Redesigning a minibinder against a PTS transporter IIA subunit

The target was subunit IIA of a PTS system transporter from Lactobacillaceae, or possibly one domain of it. Such subunits relay phosphate during bacterial sugar uptake.

Target sequence: MNNVANFVDVVTAFDIDADSKEEAIKAVITKLDAAGKLLDKEKFQADVFAREAELPTYIGFGFGLPHSQSDYVKDATIGIGKLTHPVEWNDGKKADFIFLIAVPYGGKENTHLKILANLSRLLMHDDFRDKLRSTSETEVRDLLMASQNPHRSE

Starting minibinder, 64 residues: QRRRRRRLEAAFRRFRRRAKRNPEDRRELFEQFLDELAEFSEDDEDERLVDIAIFAALRIIAEQ

Predicted complex (target, then binder):
């Protein structure tokens, strides 16, 4: 009966000074945990690394999308990470911008596939990527939250 | 589950072929592919296969 919003919450982690993909992922996960989004930081981290090892999540344009649907996520959330310099993400390809997607099991309204598909649609557009890279940390949450509303996006 | 997997693989091959032939339409083709993938999101095994298919498709598009 209840209508369900297509939003997930957004947590930001800018100015990450990491020397590797693993350090970058850990930094974003630490922010998710500090925001109360995880039930067990270390176990969720292991789930993310297990998925990353299956097929690295570099999608082009300097973006990585590490993610997991996990028993150790409390609330579905996107962590937006921005690194101070690019790091290796896949086979010579480097990323400096991260969308870390944390999804609990059993959440029909915000399954990880729906979130991945919606982010993928947005990130295919040059103007959206340029806007993300020019938007401050205090404003980028609002940008992504607004973009998740399908009846207002083009 | 082999039937759903084969349908997913066929959808991906169609997407790959069309995106390579029509690079100017790749955003629209990716949208159509995502719509097709929604039909395969009914259990955890389907979700894993669809997850991988999304990233395989994104890499094809980014390499063009």
């Amino acid at each position: 009966m209840n209508n369900v919003a297509n939003f997930v919450d957004v947590v930001t982690a800018f100015d990450i000074d990491a020397d590797s993909k693993e350090e970058a992922i850990k930094a974003v996960i630490t922010k998710l945990d500090a925001a109360g989004k995880l039930l067990d930081k270390e176990k969720f981290q292991a789930d993310v690394f297990a998925r990353e090892a299956e097929l690295p999540t570099y999608i082009g344009f300097g973006f990585g999308l590490p993610h997991s649907q996990s028993d150790y996520v409390k609330d579905a959330t996107i962590g937006i990470g921005k690194l101070t310099h690019p790091v290796e993400w896949n086979d010579g390809k480097k990323a400096d911008f991260i969308f870390l997607i944390a999804v609990p099991y059993g959440g029909k309204e915000n399954t990880h596939l729906k979130i991945l598909a919606n982010l993928s649609r947005l990130l295919m557009h040059d103007d959206f990527r340029d806007k993300l890279r020019s938007t401050s940390e205090t404003e980028v949450r609002d940008l992504l939250m607004a973009s998740q509303n399908p009846h207002r996006s083009e | 589950q082999r039937r759903r997997r084969r349908r997913l693989e066929a959808a991906f091959r169609r997407f790959r072929r069309r995106a390579k032939r029509n690079p100017e339409d790749r955003r629209e083709l990716f949208e159509q592919f995502l719509d097709e993938l929604a039909e395969f999101s009914e259990d955890d095994e389907d979700e894993r296969l669809v997850d991988i298919a999304i990233f395989a498709a994104l890499r094809i598009i980014a390499e063009q």

The target's site combined a helical face running from H112 to M124, a loop from L55 to F61, and nearby polar residues including R51, E54 and H67. The binder met it with its second and third helices. All structures and binding effects described here were predicted by computation, and none was measured.

1. The first step changed L to H at position 34, L to I at 58, R to K at 59 and A to K at 62. In helix 2, L34 had touched target A117 and R121. In helix 3, L58 had touched target I59 and S120, while R59 and A62 only grazed the target. Predicted affinity was lower, so the starting design stayed. K62 reached target F61 and I58 traded target S120 for M124, but H34 lost target R121, one possible cost among several.

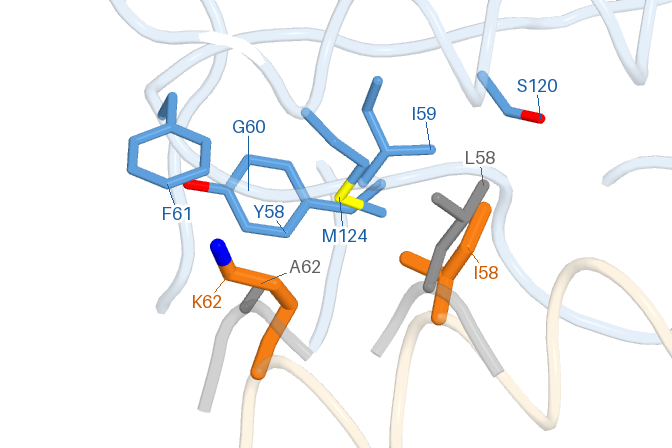
L to I at position 58 and A to K at 62, with old side chains gray, new ones orange and target residues, including I59, F61 and M124, blue. In every panel, a dashed line is a polar contact in that particular model; the description keeps to bonds found in a majority of the models.

2. The substitution A to M at position 38 replaced a helix 2 residue that had no lasting contact with the target. It was predicted to strengthen binding and became the running best. M38 lay against target L113 and K114, suggesting that its long, flexible side chain covered surface that alanine could not reach.

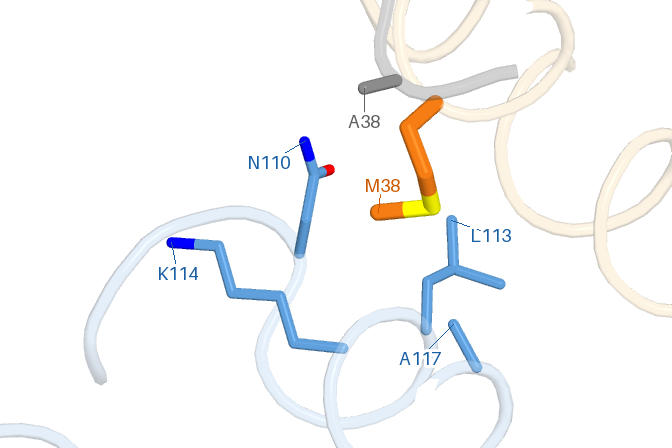
A to M at position 38, with target N110, L113, K114 and A117.

3. This step combined E to W at position 31, D to Q at 51, R to S at 59 and I to M at 61. Binder E31, R59 and I61 had touched target R121, L55 and M124, respectively. D51, in helix 3, had formed a salt bridge with target R51 and a hydrogen bond with target H67. Predicted affinity fell sharply, and the set was discarded. The binder could not be placed reliably, so no new contacts explained the fall, though losing the charge at 51 was a plausible contributor.

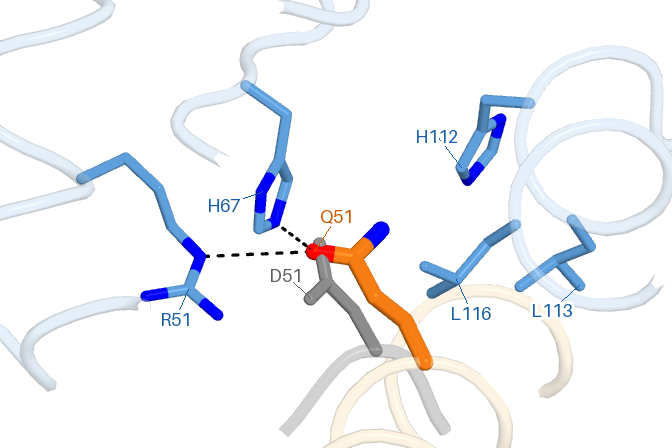
D to Q at position 51, with target R51, H67 and H112.

4. S to A at position 41 came with F to D at 55. S41, in helix 2, had brushed target N110 and L113, while F55, in helix 3, had nestled among target T57, I59, L65, H67 and L116. The modelled interaction got weaker, and the pair was dropped. D55 formed a salt bridge with target R51 but gave up the ring's contacts, probably a poor trade in a largely nonpolar pocket.

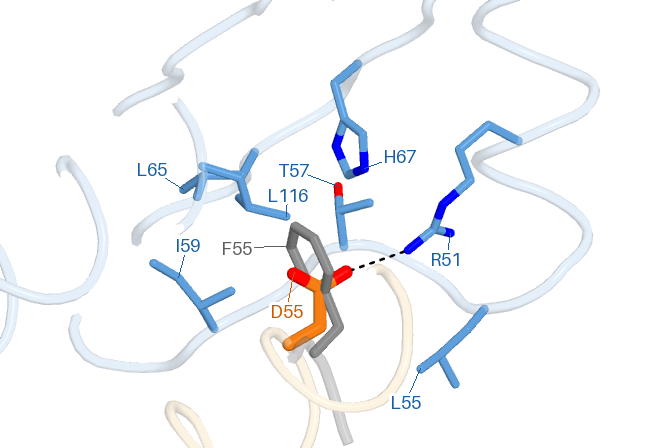
F to D at position 55, with target R51, T57, I59 and L116.

5. Helix 2 received R to L at position 27 and D to N at 35. R27 had rested on target M124, and D35 had made a salt bridge with target R121. Predicted affinity was about the same, so the running best stood. L27 still touched that methionine and N35 hydrogen-bonded to that arginine, so both apparently filled similar roles without a charge.

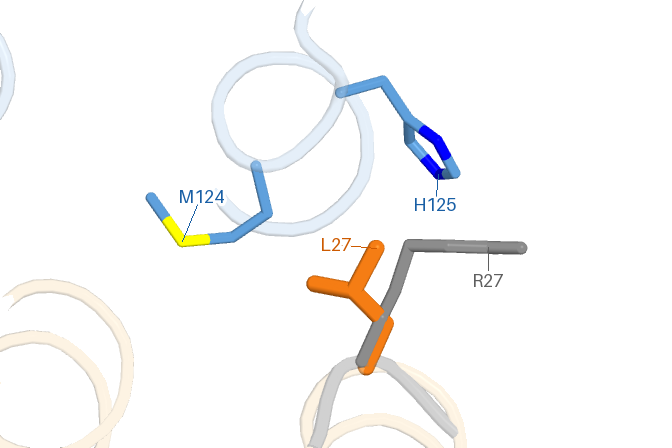
R to L at position 27, with target M124 and H125.

6. R to E at position 59 reversed the charge of a residue that had leaned on target L55. The modelled interaction was essentially unchanged, and the substitution was not kept. E59 hydrogen-bonded to target N90, seemingly exchanging one modest contact for another.

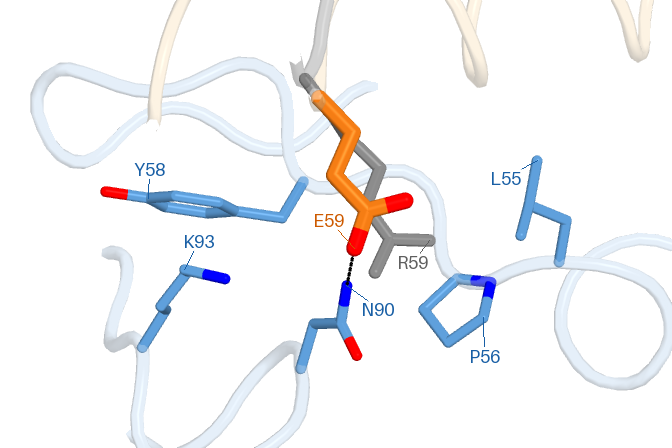
R to E at position 59, with target L55, Y58, N90 and K93.

7. The substitutions were R to W at position 27, L to I at 34, R to A at 48 and I to T at 54. R27 had touched target M124, and L34 target A117 and R121. In helix 3, R48 had formed a salt bridge with target E54, while binder I54 skimmed the target helix. The set was expected to reduce affinity greatly and was rejected. W27 added target S120 and T54 met target L113, but I34 lost target R121 and A48 lost the salt bridge. No single substitution could be blamed.

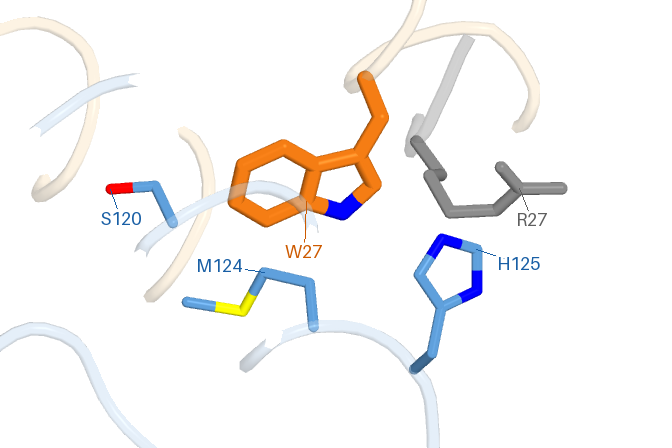
R to W at position 27, with target S120, M124 and H125.

8. F to H at position 55 altered only the ring seated among target T57, I59, L65, H67 and L116. It was predicted to weaken binding, so phenylalanine stayed. H55 hydrogen-bonded to target R51 but retained only target T57 and L116 from the pocket. As with aspartate, a polar bond apparently could not repay lost nonpolar packing.

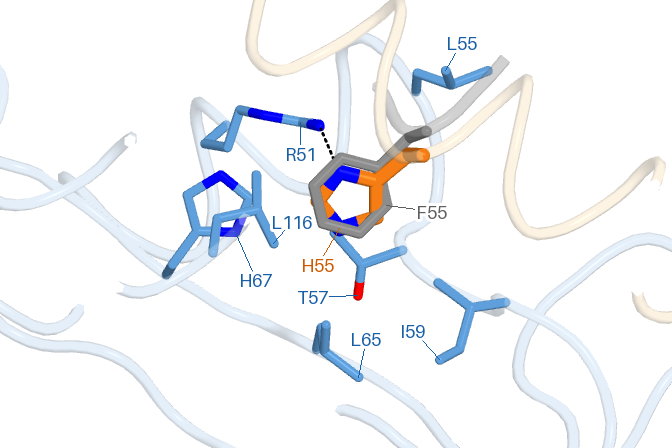
F to H at position 55, with target R51, T57, I59 and L116.

9. S to A at position 41 returned, alongside L to A at 58. S41 had lightly touched target N110 and L113, and L58 had lain against target I59, S120 and M124. Predicted affinity was higher, and both entered the running best. A41 remained marginal and A58 kept only target I59, so the contacts did not explain the gain. Alanine's preference for helices, or relief of crowding, may have helped.

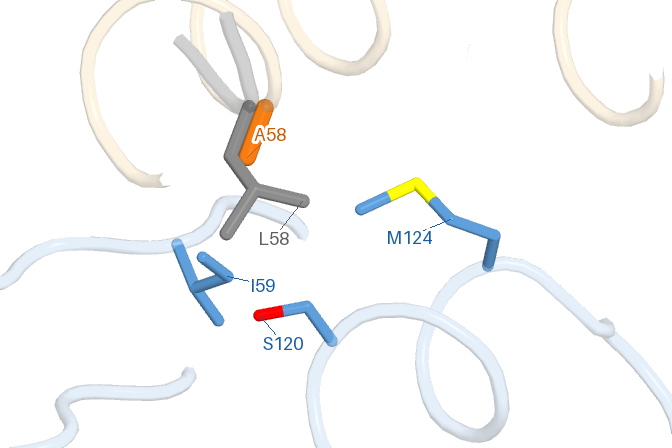
L to A at position 58, with target I59, S120 and M124.

10. D to E at position 51 lengthened the acid that engaged target R51 and H67. Expected affinity hardly moved, and aspartate was retained. E51 preserved both the salt bridge and the hydrogen bond and also touched target L116, suggesting that the carboxylate mattered more than side-chain length.

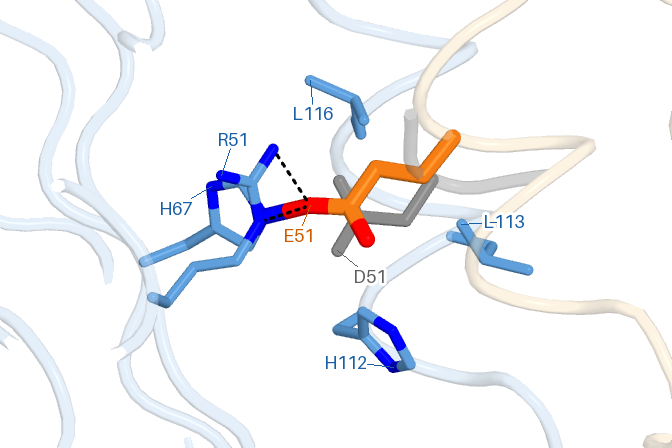
D to E at position 51, with target R51, H67 and L116.

11. This step made R to V at position 27, L to W at 34, I to W at 54 and A to S at 62. R27 had contacted target M124 and H125, L34 target A117 and R121, and A62 target G60 and F61, while I54 made only glancing contacts. The modelled interaction became much weaker, and nothing was kept. W54 gained target A117 and a hydrogen bond to target S120, but W34 lost target A117 and S62 loosened from the loop. Binder F30 and I61 also lost contacts, as though the bulky tryptophans had propped the helices apart.

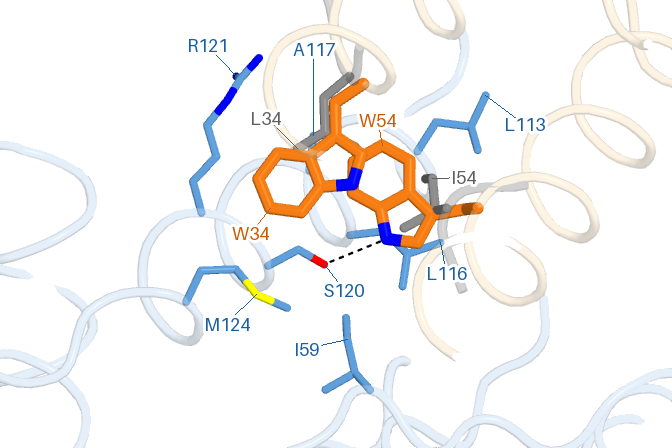
I to W at position 54 and L to W at 34, with target A117, S120 and R121.

12. A to R at position 41 was joined by D to F at 51, R to Q at 59 and A to V at 62. A41 and R59 had scarcely met the target, whereas D51 had held target R51 and H67, and A62 had touched target G60 and F61. Together they were predicted to weaken binding severely and were discarded. No trustworthy bound structure emerged, leaving the cause uncertain, although the acid at 51 had again been removed.

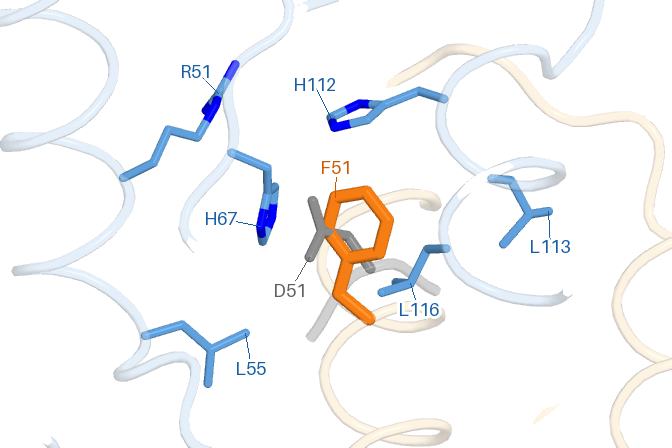
D to F at position 51, with target R51, H67 and L116.

13. D to Y at position 51 and R to K at 59 replaced the partner of target R51 and H67 and a residue grazing target L55 and N90. Predicted affinity dropped, leaving the running best in place. Y51 lay against target H67, H112, L113 and L116, while K59 made no persistent contact. The wider packing probably failed to replace the aspartate's salt bridge and hydrogen bond.

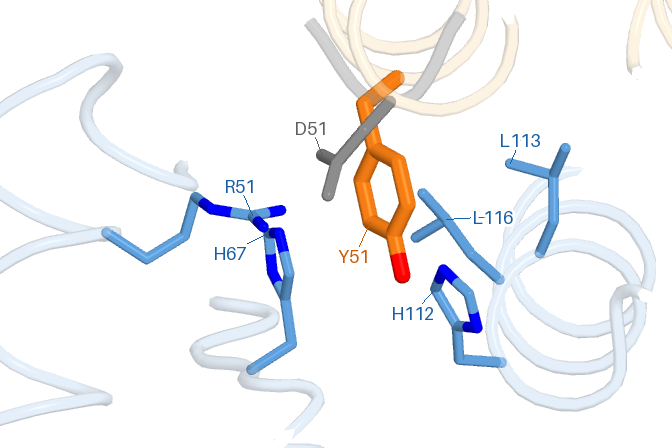
D to Y at position 51, with target R51, H67, H112 and L113.

14. Helix 3 received R to K at position 48 and R to N at 59. R48 had paired with target E54, and R59 had only brushed target L55 and N90. The pair was expected to enhance affinity and was carried forward. K48 had no stable partner in this model, but N59 hydrogen-bonded to the backbone of target Y58. That bond, well suited to a short amide, was a plausible source of the gain, though neither substitution was tested alone.

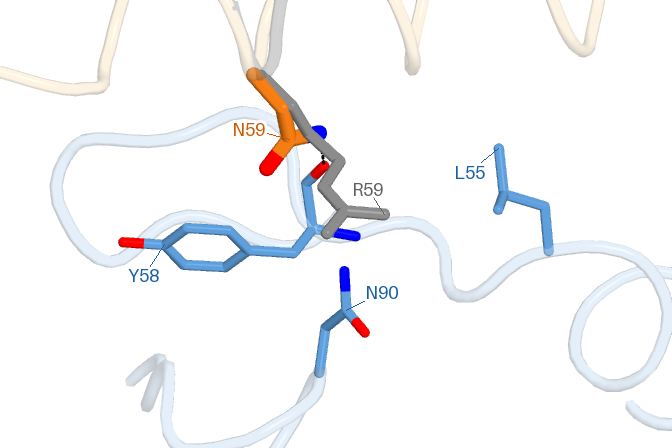
R to N at position 59, with target L55, Y58 and N90.

15. This step brought R to L at position 27, V to I at 50, I to H at 52 and F to I at 55. R27 had touched target M124 and H125, V50 target L113, and I52 target L55, while binder F55 filled its pocket. The modelled interaction got stronger, and all four joined the running best. L27, I50 and H52 kept their predecessors' partners, and H52 added a hydrogen bond to target E54. I55 contacted target L55, T57, I59 and L116, staying nonpolar unlike the earlier replacements. Binder F30, A41 and I54 gained packing while E31 and D35 lost polar contacts, so the benefit may have come from a shared adjustment in fit.

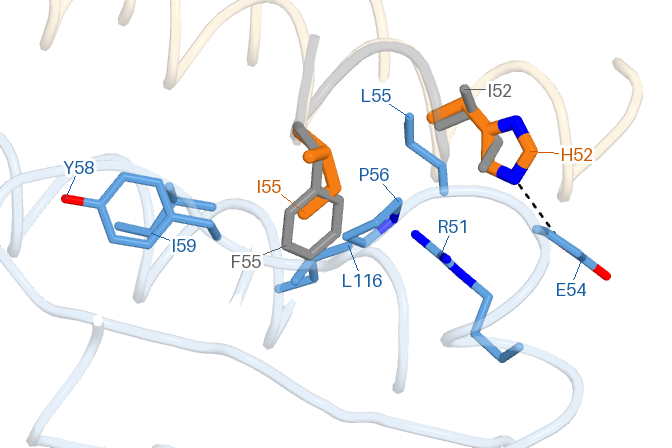
F to I at position 55 and I to H at 52, with target E54, L55, I59 and L116.

16. E to D at position 31 and I to V at 60 shortened a residue resting on target R121 and one with no regular target contact. Predicted affinity stayed level, and neither was adopted. Binder D31 and D35 formed salt bridges with target R121, while A41 lost its packing against target N110. Such charge pairs may have added little because water competes for them.

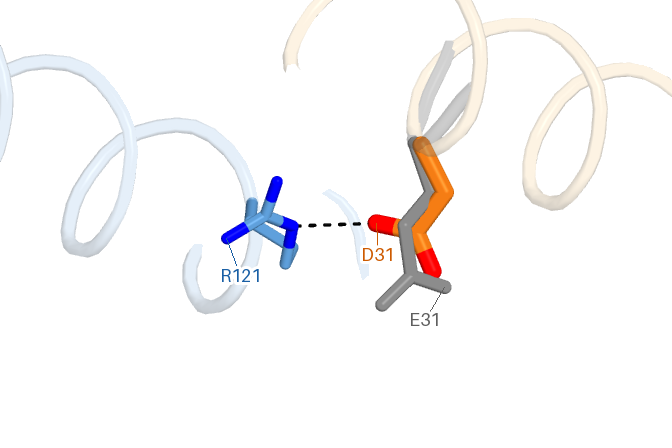
E to D at position 31, with target R121.

The best design overall came from step 15, with a confidently modelled interface and far higher predicted affinity than the start. It carried L27, M38, A41, K48, I50, H52, I55, A58 and N59. In its final model, K48 did form a salt bridge with target E54.

Final sequence: QRRRRRRLEAAFRRFRRRAKRNPEDRLELFEQFLDELMEFAEDDEDEKLIDHAIIAAANIIAEQ

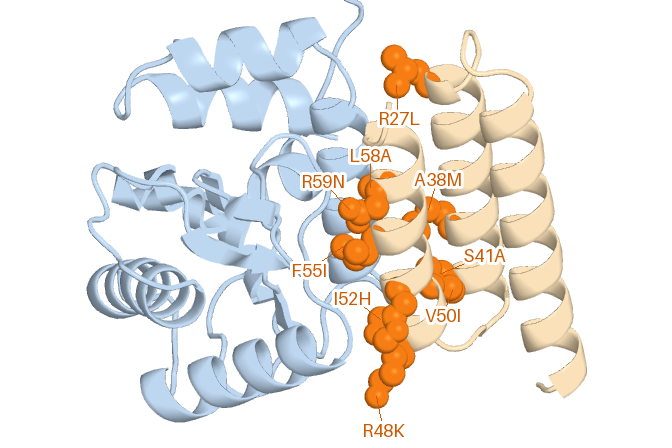
The whole final complex, with the target pale blue, the binder pale orange and side chains that differ from the start as orange spheres.

Against this target, the predictions favored an acid at binder position 51, facing target R51 and H67, and a nonpolar side chain at 55, against target I59 and L116. They favored covering the target helix from L113 to M124 with hydrophobic binder residues F30, L34, M38, I50, I54 and I61, of which M38 had a benefit shown on its own. Alanines at binder positions 41 and 58 and hydrogen-bonding residues at 52 and 59 were favored within combinations. The predictions argued against a polar residue at 55 and, from combined substitutions only, against removing the acid at 51, replacing L34 or crowding 34 and 54 with tryptophan.